The target is a WHG domain-containing protein from Actinomycetes, possibly just one domain of it. Its binding site is a patch of helices and loops where positive side chains surround a tyrosine and a proline, with an aspartate nearby.

Target sequence: MDRRAQLVAAARSLLESEGAEALTMRRLGAAVGIRGPSVYKHVPDKAAIHTALAIEGLSEQVDILEGVPATFADLAGAYRAWALAHPHLHRLLNSQPLPRDELPPGLDDRAAAPLVRACGGDRNLARAAWATINGLVDLELARRLPPGTDITAAYAAAARIYDSPGRTQTPS

The starting design is an 82-residue minibinder: QTLVELFRRAVRAAKADGVDPDDDDTDEEDVEEAAEMGPEDRLAYARSYARRLYRKMEENPGRMSASLREALFALMREAFSQ

This is the structural model for those sequences.
Amino acid sequence: MDRRAQLVAAARSLLESEGAEALTMRRLGAAVGIRGPSVYKHVPDKAAIHTALAIEGLSEQVDILEGVPATFADLAGAYRAWALAHPHLHRLLNSQPLPRDELPPGLDDRAAAPLVRACGGDRNLARAAWATINGLVDLELARRLPPGTDITAAYAAAARIYDSPGRTQTPS
Amino acid sequence: QTLVELFRRAVRAAKADGVDPDDDDTDEEDVEEAAEMGPEDRLAYARSYARRLYRKMEENPGRMSASLREALFALMREAFSQ
């Protein structure tokens, strides 16, 4: 594993354990046994680290979303499980613009494709569905729901909306 | 020598203005460590710092003092000269 790969792996570990605020070049250097100035020999800035993490997150999303049937219920469940396991990466990916010019070609389209298919090819419906999934995940992660709330019932209610044959077939 | 002196001046001026490129807390100790690196490595680090500071200047045109802008351009002239 080369030094850049070691730094990205350390950044992933640091992000997962302490969150985005902990991602400093000084902290990354310490994690791999080098001083902060030496980190810049291998990566040009923090944006490069964020881009590498975004690529990892999107690639993982492709893997999990392609691994389930293309229904809102199954896609939301798969994404929810991933986001609960990787809450800081979920926030990183969904709170900042994607660096589309720096992503491997087609990665963002491939990550979006299962939900677009679940929505009958309607891209705007898929955007609304994605916003619904992210909103429920964010409410869950922020603990904004009353104690004892059955969050699974909320996802099921959303699935009744998006997986309904008469509603998901509306013309764009 | 000249590169390191200009680099130190730029770091000092940035701190005086409260500017921290890449939010990395670059300080004079990092400059002294760079001074002990091989010439290629310290040049690469100085260039990286200058680019990041220049980006900050572009993003926040009114935030940087004339003194900081002068220090940045002096560093850039030295670091990017042939």

All structures and binding changes here come from computer predictions, with nothing measured. Each design mutates the reference, meaning the best binder so far.

## Design 1: Asp25Glu

Is the Asp25Glu variant predicted to bind more tightly than the reference?

Result: No, less tightly. Binder Asp25 sits in an acidic loop and makes a backbone hydrogen bond with target Arg26. Glutamate keeps the charge, yet the binder no longer docks convincingly, so the loop may depend on the shorter side chain.

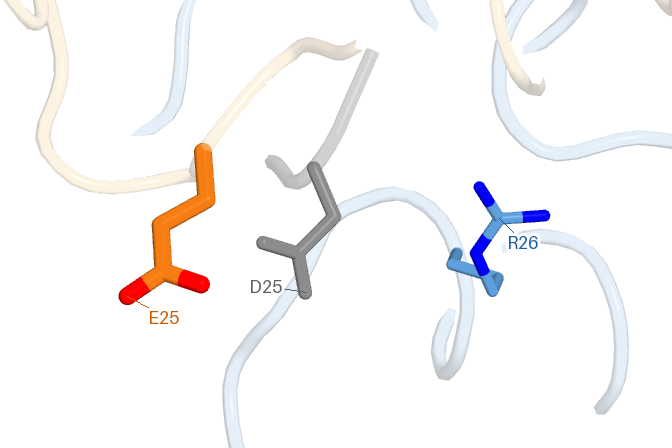
Asp25Glu beside target Arg26, with the old side chain in gray, the new one in orange and target residues in blue. The close-ups each come from a single predicted structure, whose polar contacts are dashed; the text counts only contacts that most of the models share.

## Design 2: Asn60Asp

Does Asn60Asp leave the target more firmly bound in the model?

Result: No, about as firmly. Neither side chain at this binder loop position keeps contact with the target, so the added charge probably has little to act on.

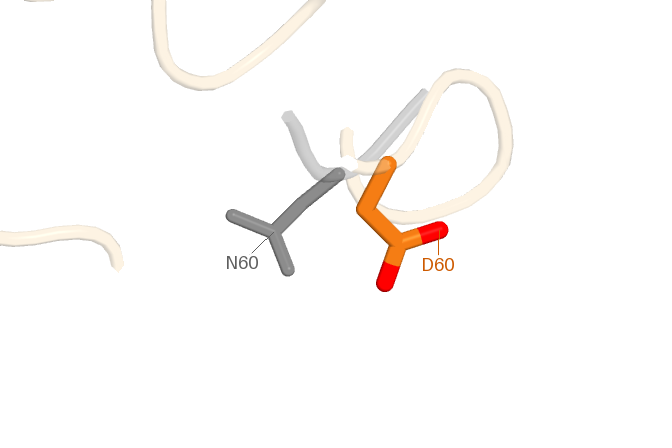
Asn60Asp, with no target residue close enough to draw.

## Design 3: Glu33Trp and Arg52Tyr

With Glu33Trp and Arg52Tyr, is binding predicted to be tighter?

Result: No, it is far weaker. Binder Glu33, in helix 2, forms a salt bridge with target Arg35 and rests against Pro37. Binder Arg52, in helix 3, hydrogen-bonds to target Tyr40 and touches Asp45. Swapping both charges for aromatic rings leaves no reliable complex, and either mutation could be responsible.

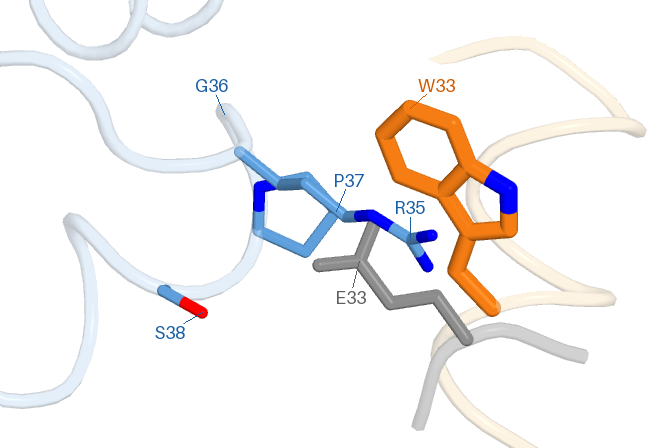
Glu33Trp with target Arg35, Gly36, Pro37 and Ser38.

## Design 4: Asp24Leu and Asp30Gln

Are Asp24Leu and Asp30Gln likely to reinforce the modelled interaction?

Result: No, they likely undermine it. The binder's loop residue Asp24 hydrogen-bonds to target Tyr40 and the Met25 backbone, while its Asp30, in helix 2, pairs with target Arg26. Leucine's side chain cannot hydrogen-bond and glutamine cannot form a salt bridge. Either loss might explain why the binder's placement becomes uncertain.

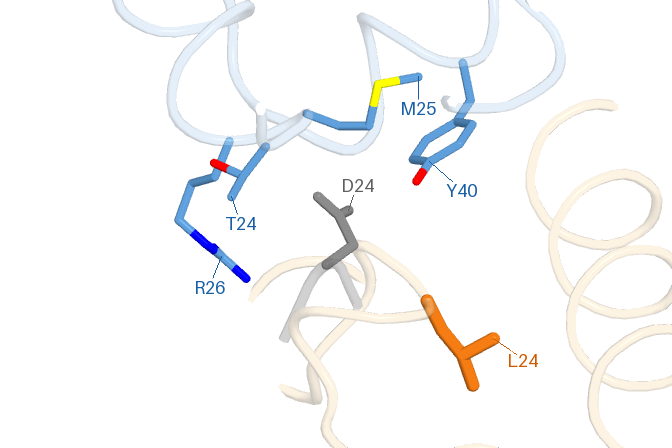
Asp24Leu laid onto the earlier design's pose, with target Thr24, Met25, Arg26 and Tyr40.

## Design 5: Glu33Arg

How does Glu33Arg rank against the reference in predicted binding?

Result: Below it. The mutation puts a positive charge where binder Glu33 pairs with target Arg35, and no dependable binding arrangement emerges. Attraction has probably turned into repulsion.

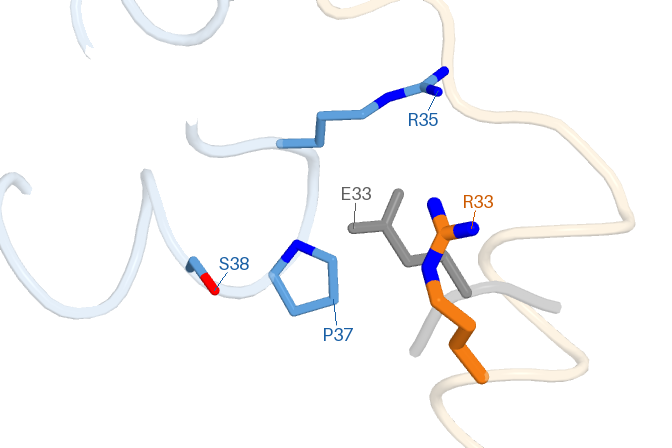
Glu33Arg with target Arg35, Pro37 and Ser38.

## Design 6: Ala10Leu and Ser67Glu

Do Ala10Leu and Ser67Glu leave predicted binding unchanged?

Result: No, binding goes up, and this design becomes the reference. Neither position, in binder helices 1 and 4, holds a target contact before or after. New salt bridges do appear elsewhere, from binder Asp24 to target Lys46 and from binder Asp27 to target Arg26. The effect seems indirect, perhaps through the fold or overall charge, and cannot be assigned to one mutation.

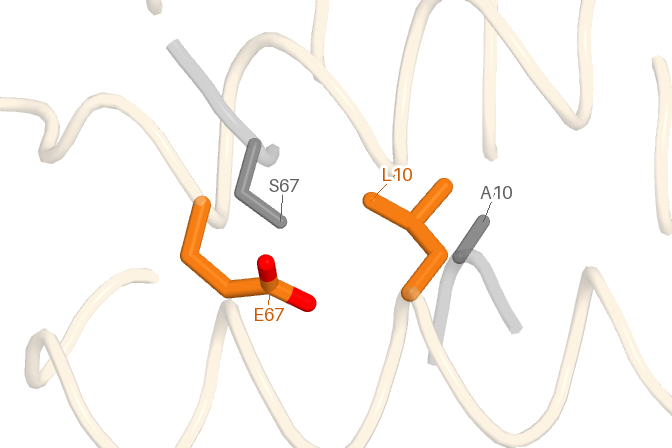
Ala10Leu and Ser67Glu, with no target residue close enough to draw.

## Design 7: Pro39Glu and Lys56Arg

Is the variant carrying Pro39Glu and Lys56Arg predicted to bind more tightly?

Result: No, far less tightly. Both positions lie in binder helix 3 and have no lasting target contact in the reference, yet the variant fails to dock with any certainty. The contacts do not explain this. Proline may help shape the start of the helix, but its loss is not tested alone.

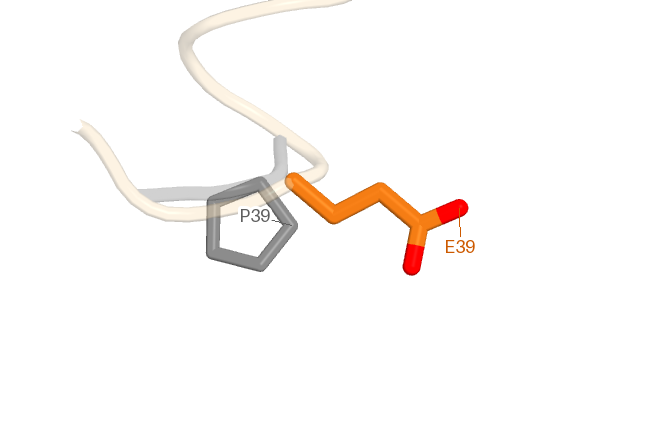
Pro39Glu laid onto the earlier design's pose, with no target residue close enough to draw.

## Design 8: Lys15Arg

Is the target expected to be held more firmly with Lys15Arg?

Result: No, about as firmly, so the mutation is not kept. It preserves the charge at a binder helix 1 position that stays off the interface. Binder Glu33 picks up a backbone hydrogen bond with target Arg35, to no evident benefit.

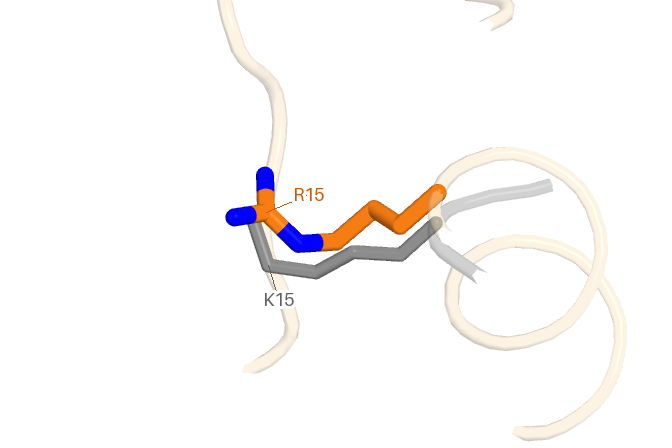
Lys15Arg, with no target residue close enough to draw.

## Design 9: Asp24Gln and Arg52Ala

With Asp24Gln and Arg52Ala, is modelled binding tighter?

Result: No, it is much weaker, and the complex is poorly defined. Glutamine lacks the charge that pairs binder Asp24 with target Lys46. Alanine removes most of the binder Arg52 side chain, which lies against target Tyr40 and Asp45. The two effects cannot be separated here.

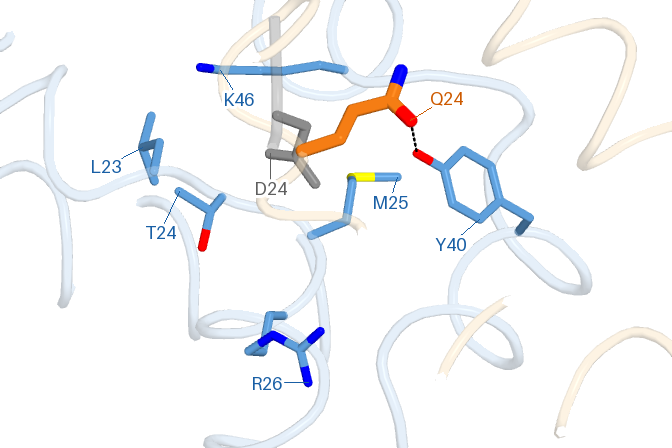
Asp24Gln with target Leu23, Thr24, Met25, Arg26, Tyr40 and Lys46.

## Design 10: Asp24Ser

Is Asp24Ser likely to reinforce the predicted interaction?

Result: No, it likely weakens it. Binder Asp24 touches target Thr24, hydrogen-bonds to the Met25 backbone and pairs with Lys46, whereas serine only contacts Tyr40. Binder Asp23 and Asp25 form salt bridges with target Lys46 and Arg26 respectively, but apparently cannot compensate.

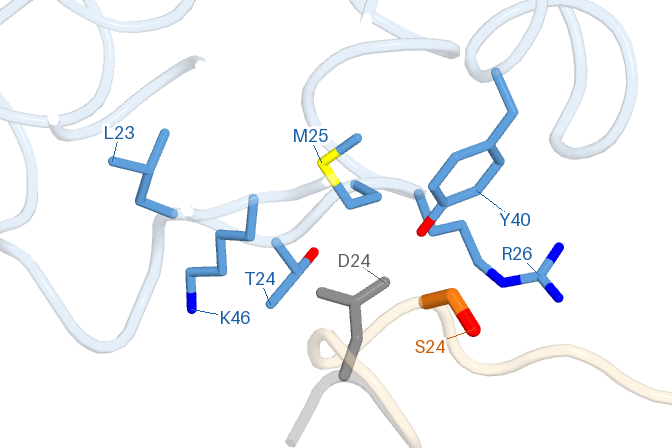
Asp24Ser with target Leu23, Thr24, Met25, Arg26, Tyr40 and Lys46.

## Design 11: Met37Leu

Where does Met37Leu rank in predicted binding?

Result: Far above the reference, which it now replaces. Binder Met37, in helix 2, lies against target Pro37 and Lys41. Leucine keeps the proline contact but trades Lys41 for Arg35, and the binder shifts. Its Asp23 takes over from Asp22 in hydrogen-bonding to target Tyr40, also touching Asp45 and bonding to the Lys46 backbone, while its Asp24 gives up the Lys46 salt bridge. The shorter, branched side chain may let the whole binder seat better.

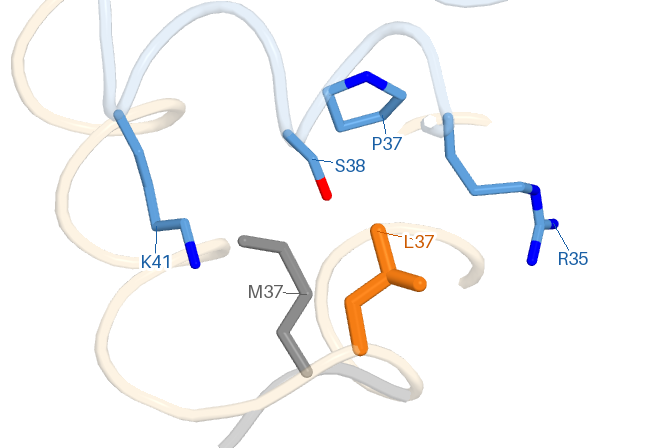
Met37Leu with target Arg35, Pro37, Ser38 and Lys41.

## Design 12: Tyr45His

Does Tyr45His leave computed binding unchanged?

Result: No, binding drops sharply. Binder Tyr45, in helix 3, spans target Pro37 and Tyr40, but the smaller, more polar histidine reaches only the proline. The binder shifts, its Asp23 loses its contacts, and its Asp22 returns to target Tyr40. A large ring here seems to support the arrangement that came with Leu37.

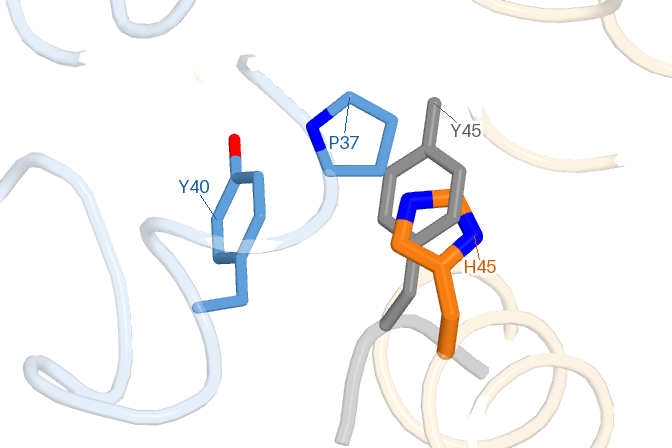
Tyr45His with target Pro37 and Tyr40.

## Design 13: Tyr45Val and Arg52Ile

Is the variant with Tyr45Val and Arg52Ile predicted to bind more tightly?

Result: No, much less tightly. Like histidine, valine at binder position 45 touches target Pro37 but misses Tyr40. Isoleucine at binder position 52 still meets target Tyr40 and Asp45, though without a positive charge. The binder again moves and its Asp23 lets go. This echoes Tyr45His, although either mutation may contribute.

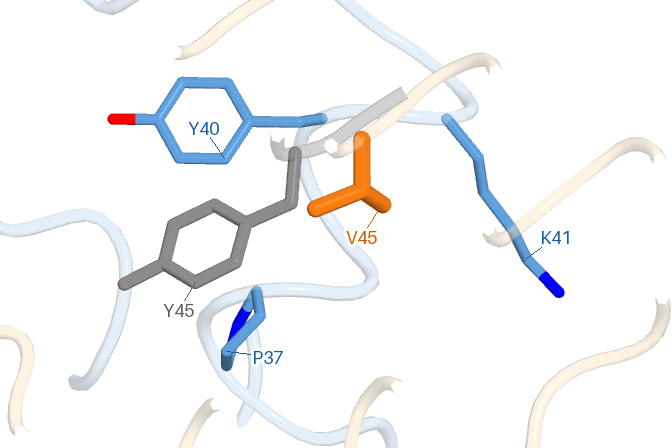
Tyr45Val with target Pro37, Tyr40 and Lys41.

## Design 14: Asp24Ser with Leu37 in place

Does Asp24Ser, now made in the Leu37 reference, give a firmer predicted hold?

Result: No, a far looser one. Binder Asp24 here hydrogen-bonds to the backbone of target Met25 and Arg26. Serine makes no persistent contact, and neighboring Asp23 loses target Tyr40 and Asp45. New salt bridges from binder Glu36 to target Arg35 and binder Glu40 to target Lys41 do not offset this. Since Asp24 matters even without its own salt bridge, it probably anchors the loop through hydrogen bonds.

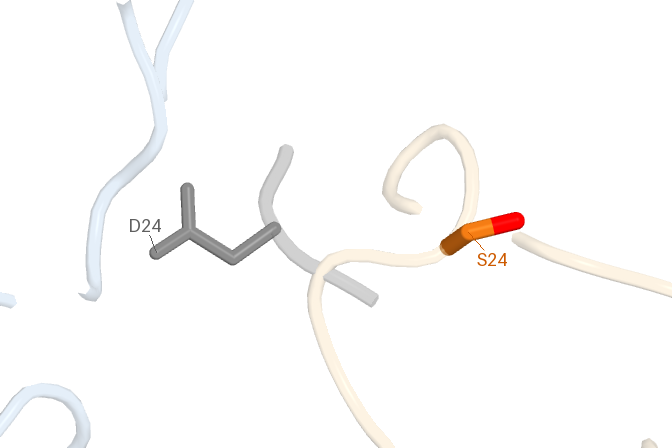
Asp24Ser with the old binder laid onto the new pose and no target residue close enough to draw.

## Design 15: Asp23Glu

With Asp23Glu, is binding expected to be tighter?

Result: No, it is far weaker. Binder Asp23 hydrogen-bonds to target Tyr40 and the Lys46 backbone while nestling against Asp45. Glutamate carries the same charge one carbon farther out, and no trustworthy docking remains. Hydrogen bonds are sensitive to distance and angle, so the extra length probably spoils the fit.

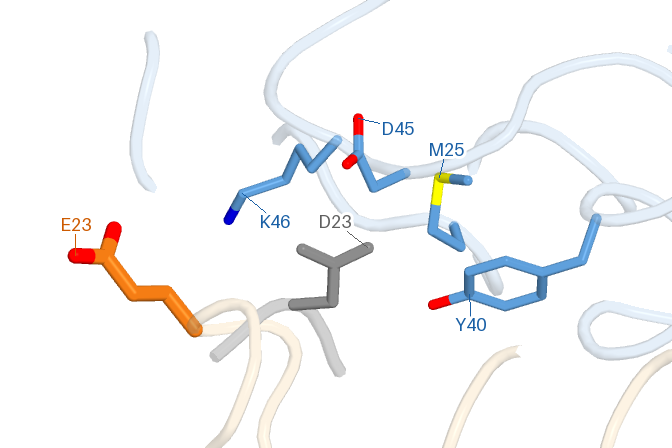
Asp23Glu with target Met25, Tyr40, Asp45 and Lys46.

## Design 16: Arg52Lys

Is Arg52Lys likely to reinforce the modelled interaction?

Result: No, it likely undermines it badly. Binder Arg52 lies against target Tyr40 and Asp45, and with lysine the complex becomes uncertain. Charge alone seems insufficient: arginine's broad, flat tip may suit the space beside the tyrosine ring better.

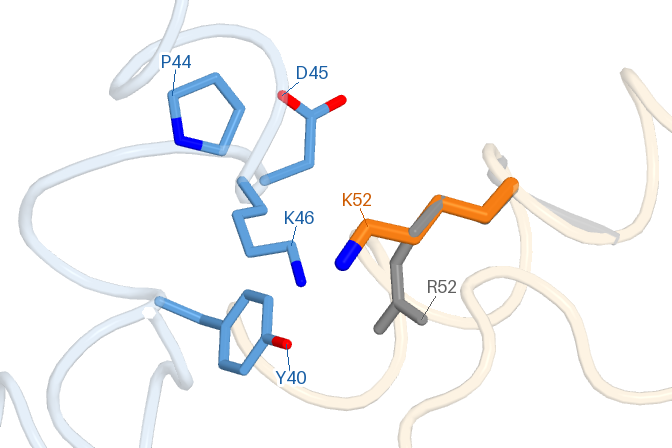
Arg52Lys laid onto the earlier design's pose, with target Tyr40, Pro44, Asp45 and Lys46.

## What this target wants

The best binder is design 11, carrying Ala10Leu, Ser67Glu and Met37Leu. It has a confidently modelled interface and is predicted to bind far better than the starting design.

Final sequence: QTLVELFRRLVRAAKADGVDPDDDDTDEEDVEEAAELGPEDRLAYARSYARRLYRKMEENPGRMSAELREALFALMREAFSQ

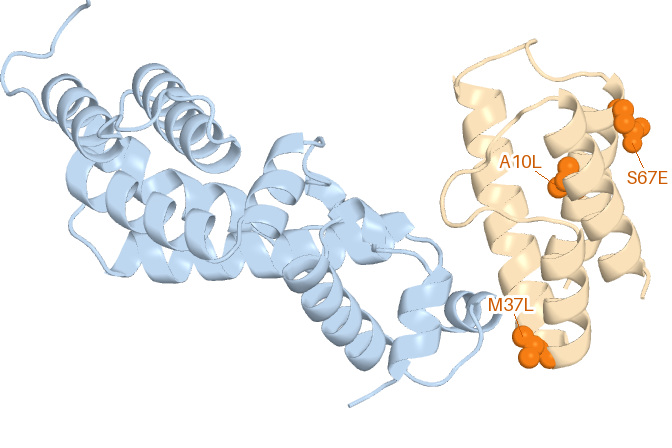
The final complex, with the target in pale blue, the binder in pale orange and side chains that differ from the start as orange spheres.

The predictions favor short acidic side chains in the binder's loop. Asp23 holds target Tyr40 and the Lys46 backbone, and Asp24 holds the backbone of target Met25 and Arg26. In helix 2, they favor negative charge facing the target's arginines: Glu33 pairs with Arg26 and Arg35, and Asp30, never mutated alone, with Arg26. Leucine is preferred to methionine at binder position 37, against target Arg35 and Pro37.

In helix 3, they favor Tyr45 across target Pro37 and Tyr40, and Arg52 against target Tyr40 and Asp45. The binder's Ala44 and Ser48 also flank Tyr40, while its Asp41 and Arg55 pair with target Lys41 and Asp45 respectively, though none of these is tested by mutation. Away from the interface, Leu10 and Glu67 are favored as a pair.

The predictions argue against lengthening binder Asp23 or Asp25, replacing Asp24, reversing the charge of Glu33, shrinking Tyr45, swapping Arg52 even for lysine, or combining Pro39Glu with Lys56Arg. At this site, they favor side chains that match in shape as well as charge.